The target is the chaperone NapD from Desulfovibrionaceae.

Target sequence: MAIASFIIHTTRQDLAGVKASLSQRRDATILPWESPPCLVAVIERPSKELERVEREFKATPGVLSVATAYLNIEDELGGEGAK

Starting minibinder sequence: SRRRVRRKILKHFERQFDRLVERVIRRKGLSERILRRLERIYRRMMAIVMALIEIFLEEEGEEEEDEEERVRQIEEIIDELVEKFEREVLQ

All structures and changes in binding described here were predicted, and none was measured.

The first mutant swapped binder alanine 47 to tyrosine and leucine 81 to lysine, and was predicted to compromise affinity severely. No reliable bound arrangement emerged. Ala47, in the binder's second helix, had nestled against target Val42 and Tyr70, with a backbone hydrogen bond to Ser5, while Leu81 in the third helix only grazed target Leu31. Crowding by tyrosine was a plausible cause, though the swaps were not separated.

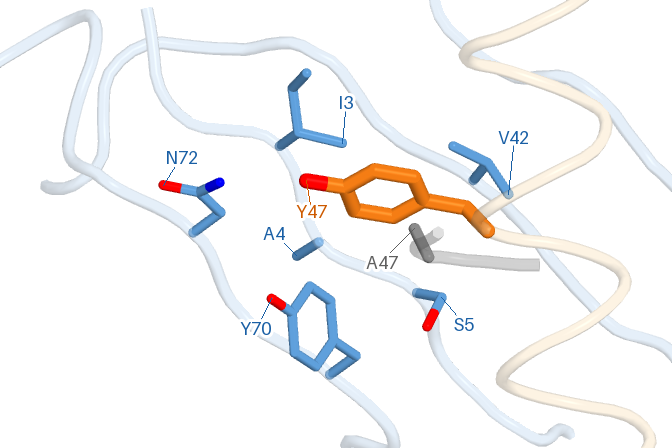
Alanine 47 to tyrosine near target Ser5, Val42 and Tyr70, with the old side chain gray, the new one orange and target residues blue. Here and below, any dashes link polar atoms that lie close in one sampled model; the text goes by what most predictions agree on, which may be fewer bonds.

Per the model, swapping binder arginine 44 to lysine probably boosted affinity. Arginine had only brushed target Ile3 and Thr29. Lysine lay against Val42, hydrogen-bonded to Thr29 and formed a salt bridge with Glu44, suggesting that its slimmer charged tip fitted better. This mutant became the baseline, the best design so far and the parent for further swaps.

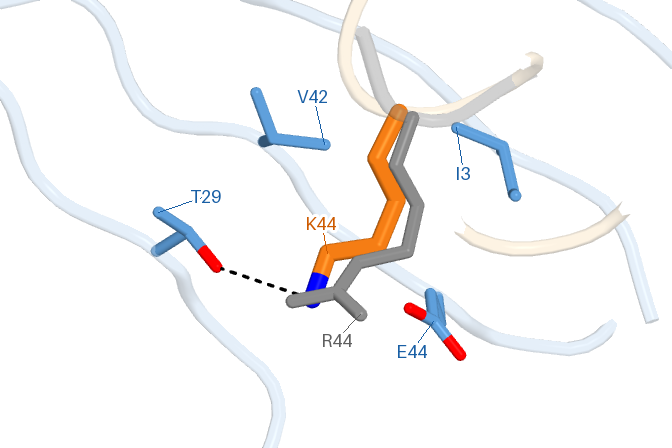
Arginine 44 to lysine, with target Thr29, Val42 and Glu44.

Predicted binding after binder arginine 43 to leucine was about unchanged. Leucine rested on target Ile3 and Asn72 but gave up arginine's salt bridge with Asp75 and its hydrogen bonds to Asn72 and the Met1 backbone. Those polar links appeared dispensable, and the baseline stayed.

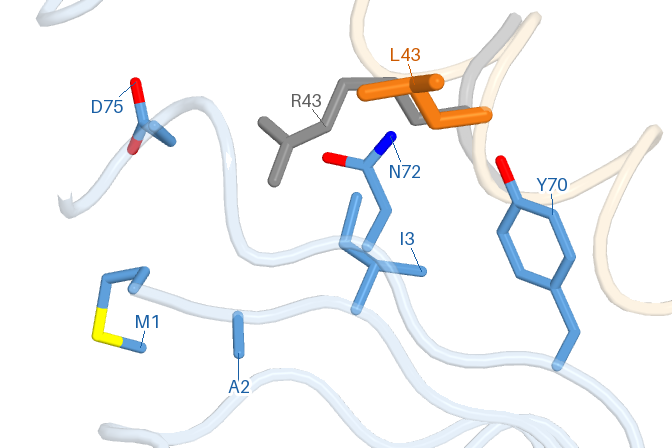
Arginine 43 to leucine, with target Met1, Ile3, Asn72 and Asp75.

The mutant combining binder leucine 52 to asparagine and isoleucine 77 to valine was predicted to weaken binding. Both original residues had leaned on target Trp33. Asparagine kept that contact and added a hydrogen bond, but Val77 and binder Phe56 lost their hold on the ring. The hydrogen bond may have been poor compensation for a thinner hydrophobic cover.

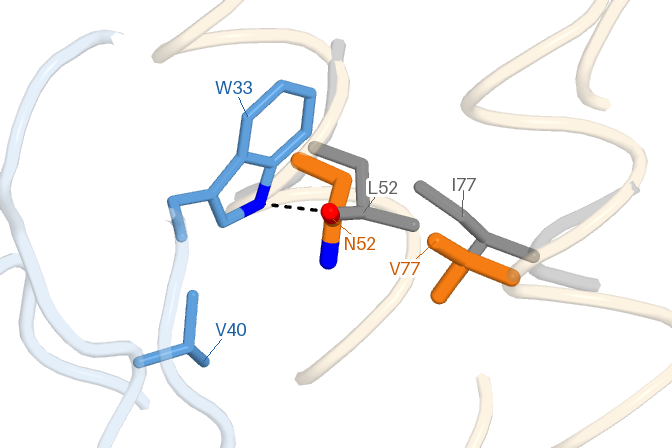
Leucine 52 to asparagine and isoleucine 77 to valine, with target Trp33 and Val40.

Per the model, binder glutamate 54 to arginine with isoleucine 55 to arginine probably lowered affinity sharply. Both positions lost contact with target Ile7. Arg54 instead reached Ala69 and the Thr68 backbone, while Arg55 stayed by Pro36 and Cys38 and hydrogen-bonded to His9. Placing a charge in isoleucine's largely nonpolar site may have cost more than the new bonds returned.

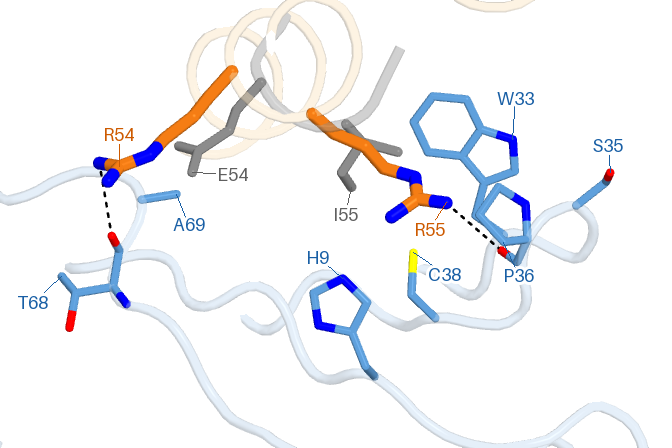
Glutamate 54 and isoleucine 55 each to arginine, with target His9, Pro36, Cys38 and Thr68.

Computed binding after binder isoleucine 48 to lysine was greatly reduced. Isoleucine had sat on target Leu31 and Val42. Lysine still touched both and reached Thr29, but burying its charge against these hydrophobic strand residues was probably costly. Binder Lys44 also lost its hydrogen bond to that threonine.

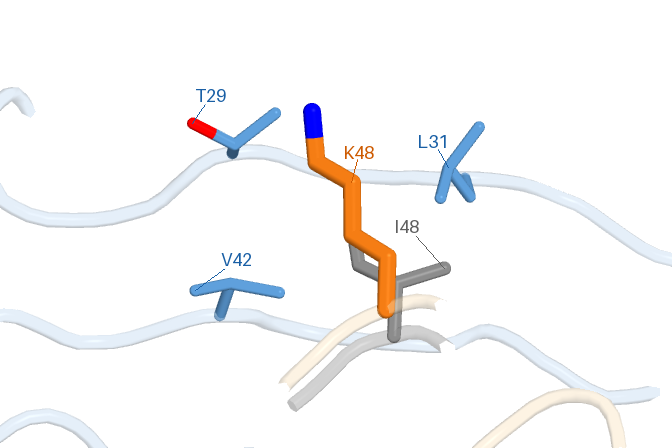
Isoleucine 48 to lysine, with target Thr29, Leu31 and Val42.

The mutant pairing binder arginine 43 to lysine with isoleucine 55 to valine was expected to compromise affinity. Lys43 kept the salt bridge to target Asp75 but lost the hydrogen bonds to Met1 and Asn72. Val55 retained target Ile7, Pro36 and Cys38 as neighbors. Since position 43 had tolerated leucine, looser filling by valine was the likelier cause, though the contacts did not show it.

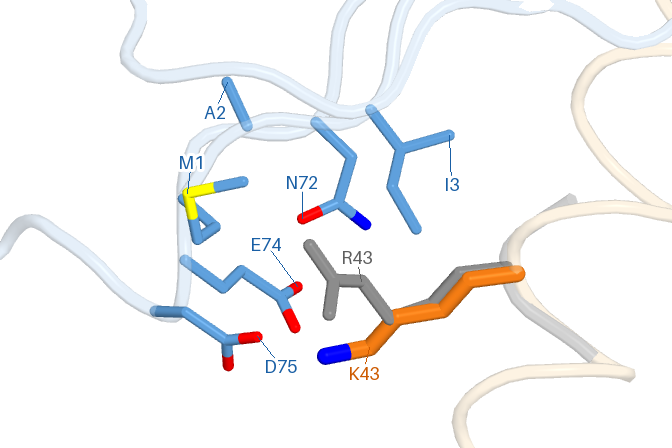
Arginine 43 to lysine, with target Met1, Ile3, Asn72 and Asp75.

Per the model, binder leucine 81 to phenylalanine probably did not alter affinity. The ring kept leucine's contact with target Leu31 and extended to Thr29, but binder Ile48 lost touch with that leucine. The added bulk seemed merely to redistribute contacts, and it was not kept.

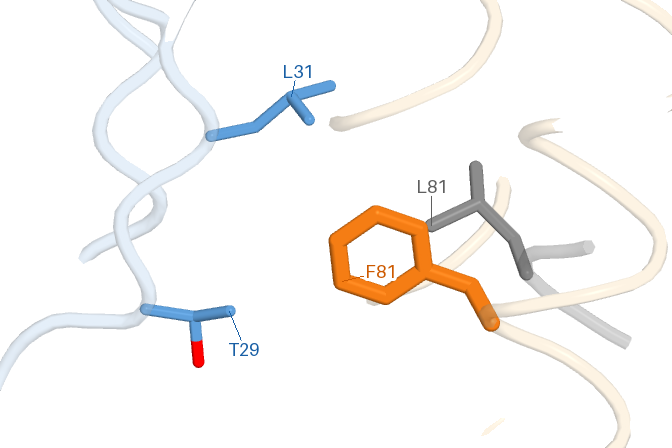
Leucine 81 to phenylalanine, with target Thr29 and Leu31.

Binding after binder methionine 46 to glutamine was predicted to hold steady. Glutamine lay against target Tyr70 as methionine had, and added a hydrogen bond to it. The site apparently accepted a polar side chain without rewarding it, so methionine stayed.

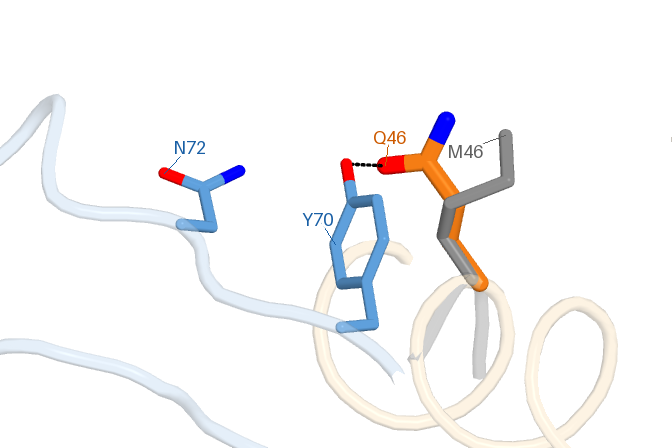
Methionine 46 to glutamine, with target Tyr70 and Asn72.

The swap of binder isoleucine 77 to leucine spared predicted affinity. Both side chains rested on target Trp33, suggesting that the branching mattered little at equal size and hydrophobicity. The baseline was retained.

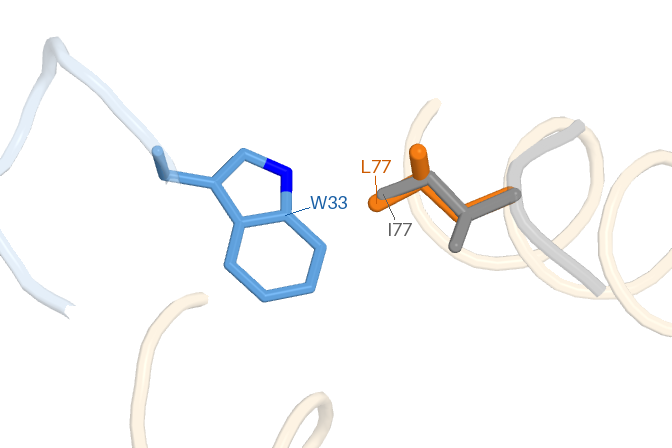
Isoleucine 77 to leucine, with target Trp33.

Per the model, binder glutamate 54 to arginine with leucine 81 to valine probably boosted affinity. Arg54 preserved glutamate's contact with target Ile7 and added a hydrogen bond to the Thr68 backbone, while Val81 drew back from Leu31. The new bond was a plausible benefit, although neither swap was tested alone. Both entered the baseline, and the result pointed to Arg55 as the likelier problem in the double-arginine mutant.

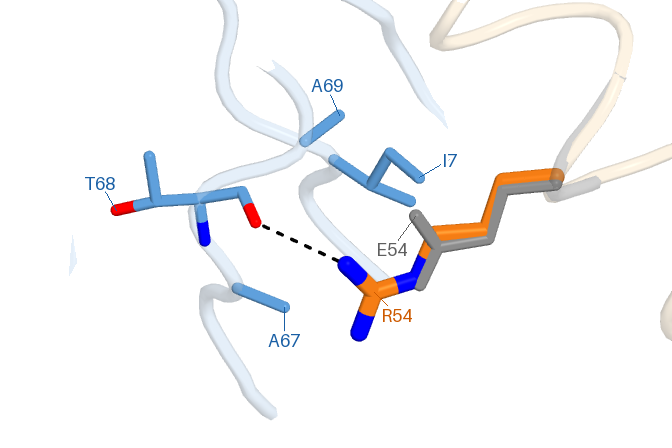
Glutamate 54 to arginine, with target Ile7, Thr68 and Ala69.

Binding after binder isoleucine 77 to valine and phenylalanine 85 to tyrosine was reduced, by prediction. Val77 kept target Trp33 and added Leu31, and Tyr85 turned a glancing contact with Thr29 into a hydrogen bond. These gains did not explain the decline. As in the earlier Val77 mutant, however, binder Phe56 came away from the tryptophan.

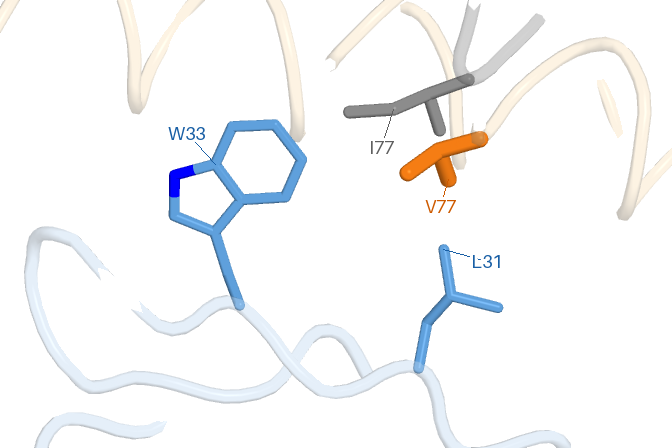
Isoleucine 77 to valine, with target Leu31 and Trp33.

The mutant with binder isoleucine 48 to valine and leucine 57 to methionine was computed to lose affinity. Val48 still touched target Leu31 but no longer reached Val42, and neither residue at position 57 engaged the target consistently. The shorter side chain at 48 was therefore the more likely cause.

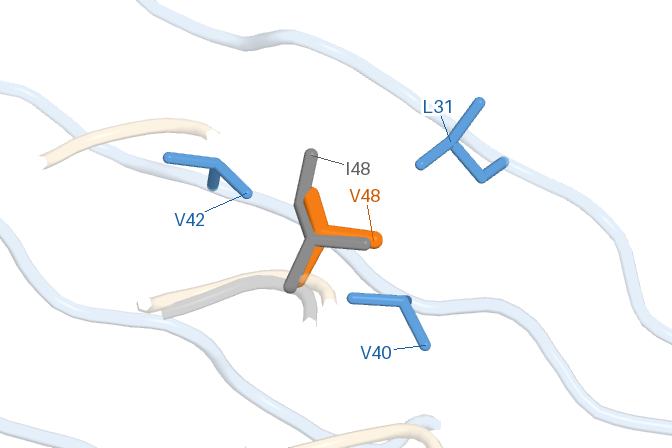
Isoleucine 48 to valine, with target Leu31, Val40 and Val42.

Per the model, binder arginine 43 to proline with alanine 47 to leucine probably cut affinity drastically. Pro43 kept target Ile3 but lost Asn72 and Asp75. Leu47 met target Ile3 and Ala4 in place of Tyr70, and its backbone no longer bonded to Ser5. Proline could have distorted the helix, leucine could have wedged it away from the target strand, or both.

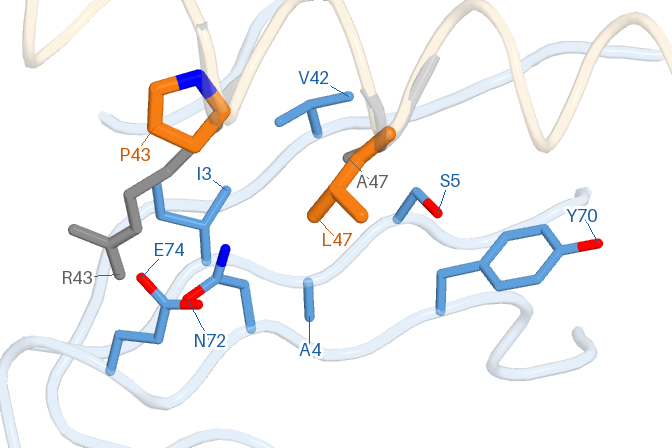
Arginine 43 to proline and alanine 47 to leucine, with target Ile3, Ala4, Ser5 and Tyr70.

Modelled binding after binder arginine 43 to phenylalanine and isoleucine 77 to phenylalanine was essentially unchanged. Phe43 touched only target Asn72, giving up Ile3 and the Asp75 salt bridge. Phe77 spanned target Leu31 and Trp33, while binder Phe56 left the tryptophan. Both sites seemed to accommodate a ring, unless opposing effects cancelled, and neither swap was kept.

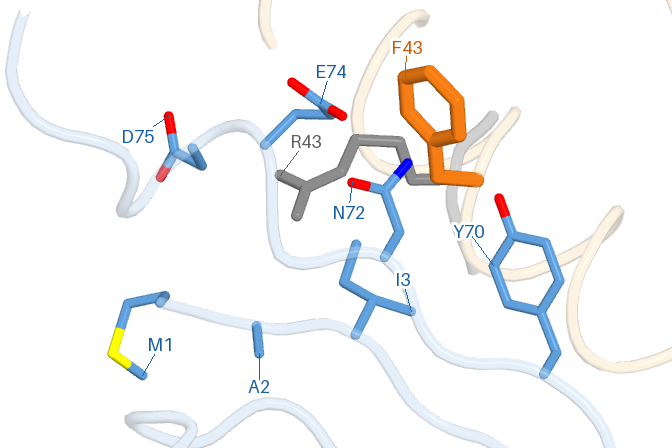
Arginine 43 to phenylalanine, with target Ile3, Asn72 and Asp75.

The mutant joining binder arginine 43 to lysine and alanine 47 to glycine was predicted to boost affinity. Lys43 lost the hydrogen bond to target Asn72 but maintained the Asp75 salt bridge. Gly47 shed the contact with target Tyr70 and preserved the backbone bond to Ser5, while binder Glu59 gained a hydrogen bond to target His9. Glycine may have let the helix settle closer, although its effect was not isolated. Both swaps joined the baseline.

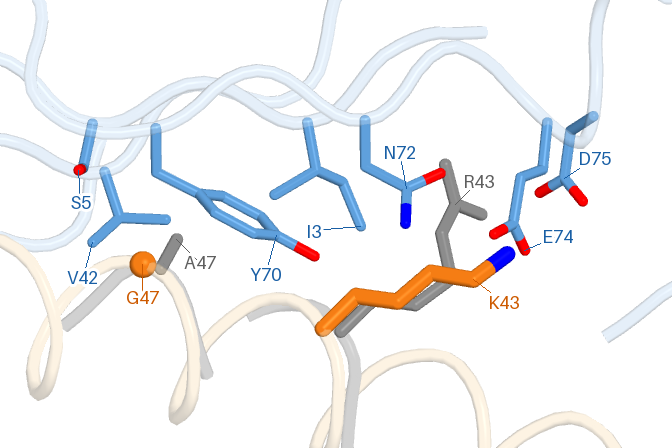
Arginine 43 to lysine and alanine 47 to glycine, with target Ser5, Tyr70, Asn72 and Asp75.

Per the model, binder methionine 46 to lysine with phenylalanine 85 to tyrosine probably left affinity where it was. Lysine took over methionine's contact with target Tyr70, and Tyr85 skimmed Thr29 just as phenylalanine had. Neither was kept, and the tolerance of Tyr85 cast further suspicion on Val77 in their earlier pairing.

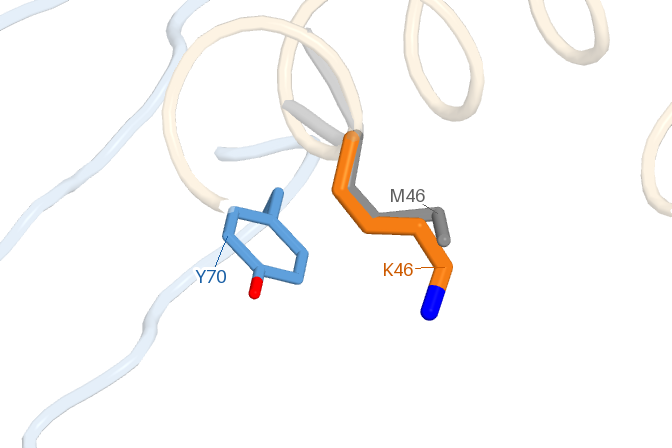
Methionine 46 to lysine, with target Tyr70.

The best design carried Lys43, Lys44, Gly47, Arg54 and Val81. It was predicted to bind far better than the start, and its interface was modelled with confidence.

Final sequence: SRRRVRRKILKHFERQFDRLVERVIRRKGLSERILRRLERIYKKMMGIVMALIRIFLEEEGEEEEDEEERVRQIEEIIDEVVEKFEREVLQ

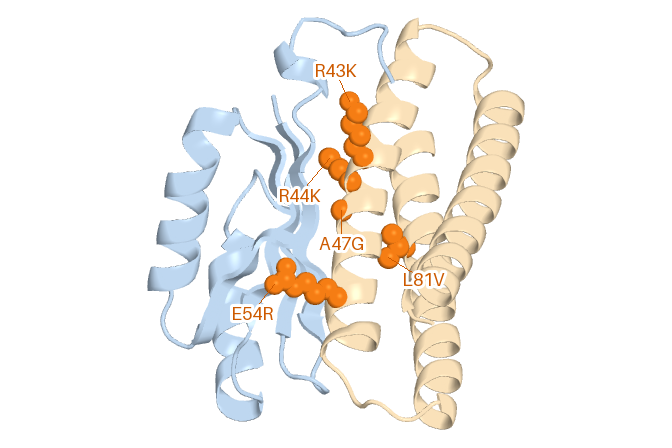
The final complex, with the target pale blue, the binder pale orange and side chains that differ from the start as orange spheres.

Overall, the predictions favored a second helix lying close along the target's strands, with a hydrophobic center. Binder position 47 suited glycine or alanine, its backbone bonded to target Ser5. Isoleucine was preferred at 48, against target Leu31 and Val42, and at 55, against Ile7, Pro36 and Cys38. Target Trp33 was well served by binder Leu52, Phe56 and a hydrophobic residue larger than valine at 77. Binder Met50 on target Tyr70 and Ala51 on Val40 also belonged to this center but were never varied.

Around it, the predictions favored binder Lys44, the only gain traced to a single swap, which joined Arg40 in pairing with target Glu44. Binder Arg54, reaching the target's Thr68 backbone, was favored with Ile55 beside it. Binder positions 43, 46, 81 and 85 were comparatively forgiving, and an extra hydrogen bond did not reliably help. The changes to avoid were a charge at 48 or 55, bulk at 47, proline at 43, asparagine at 52, and valine at 48, 55 or 77. Of these, only lysine at 48 was tested alone, so the rest remain inferences from paired swaps.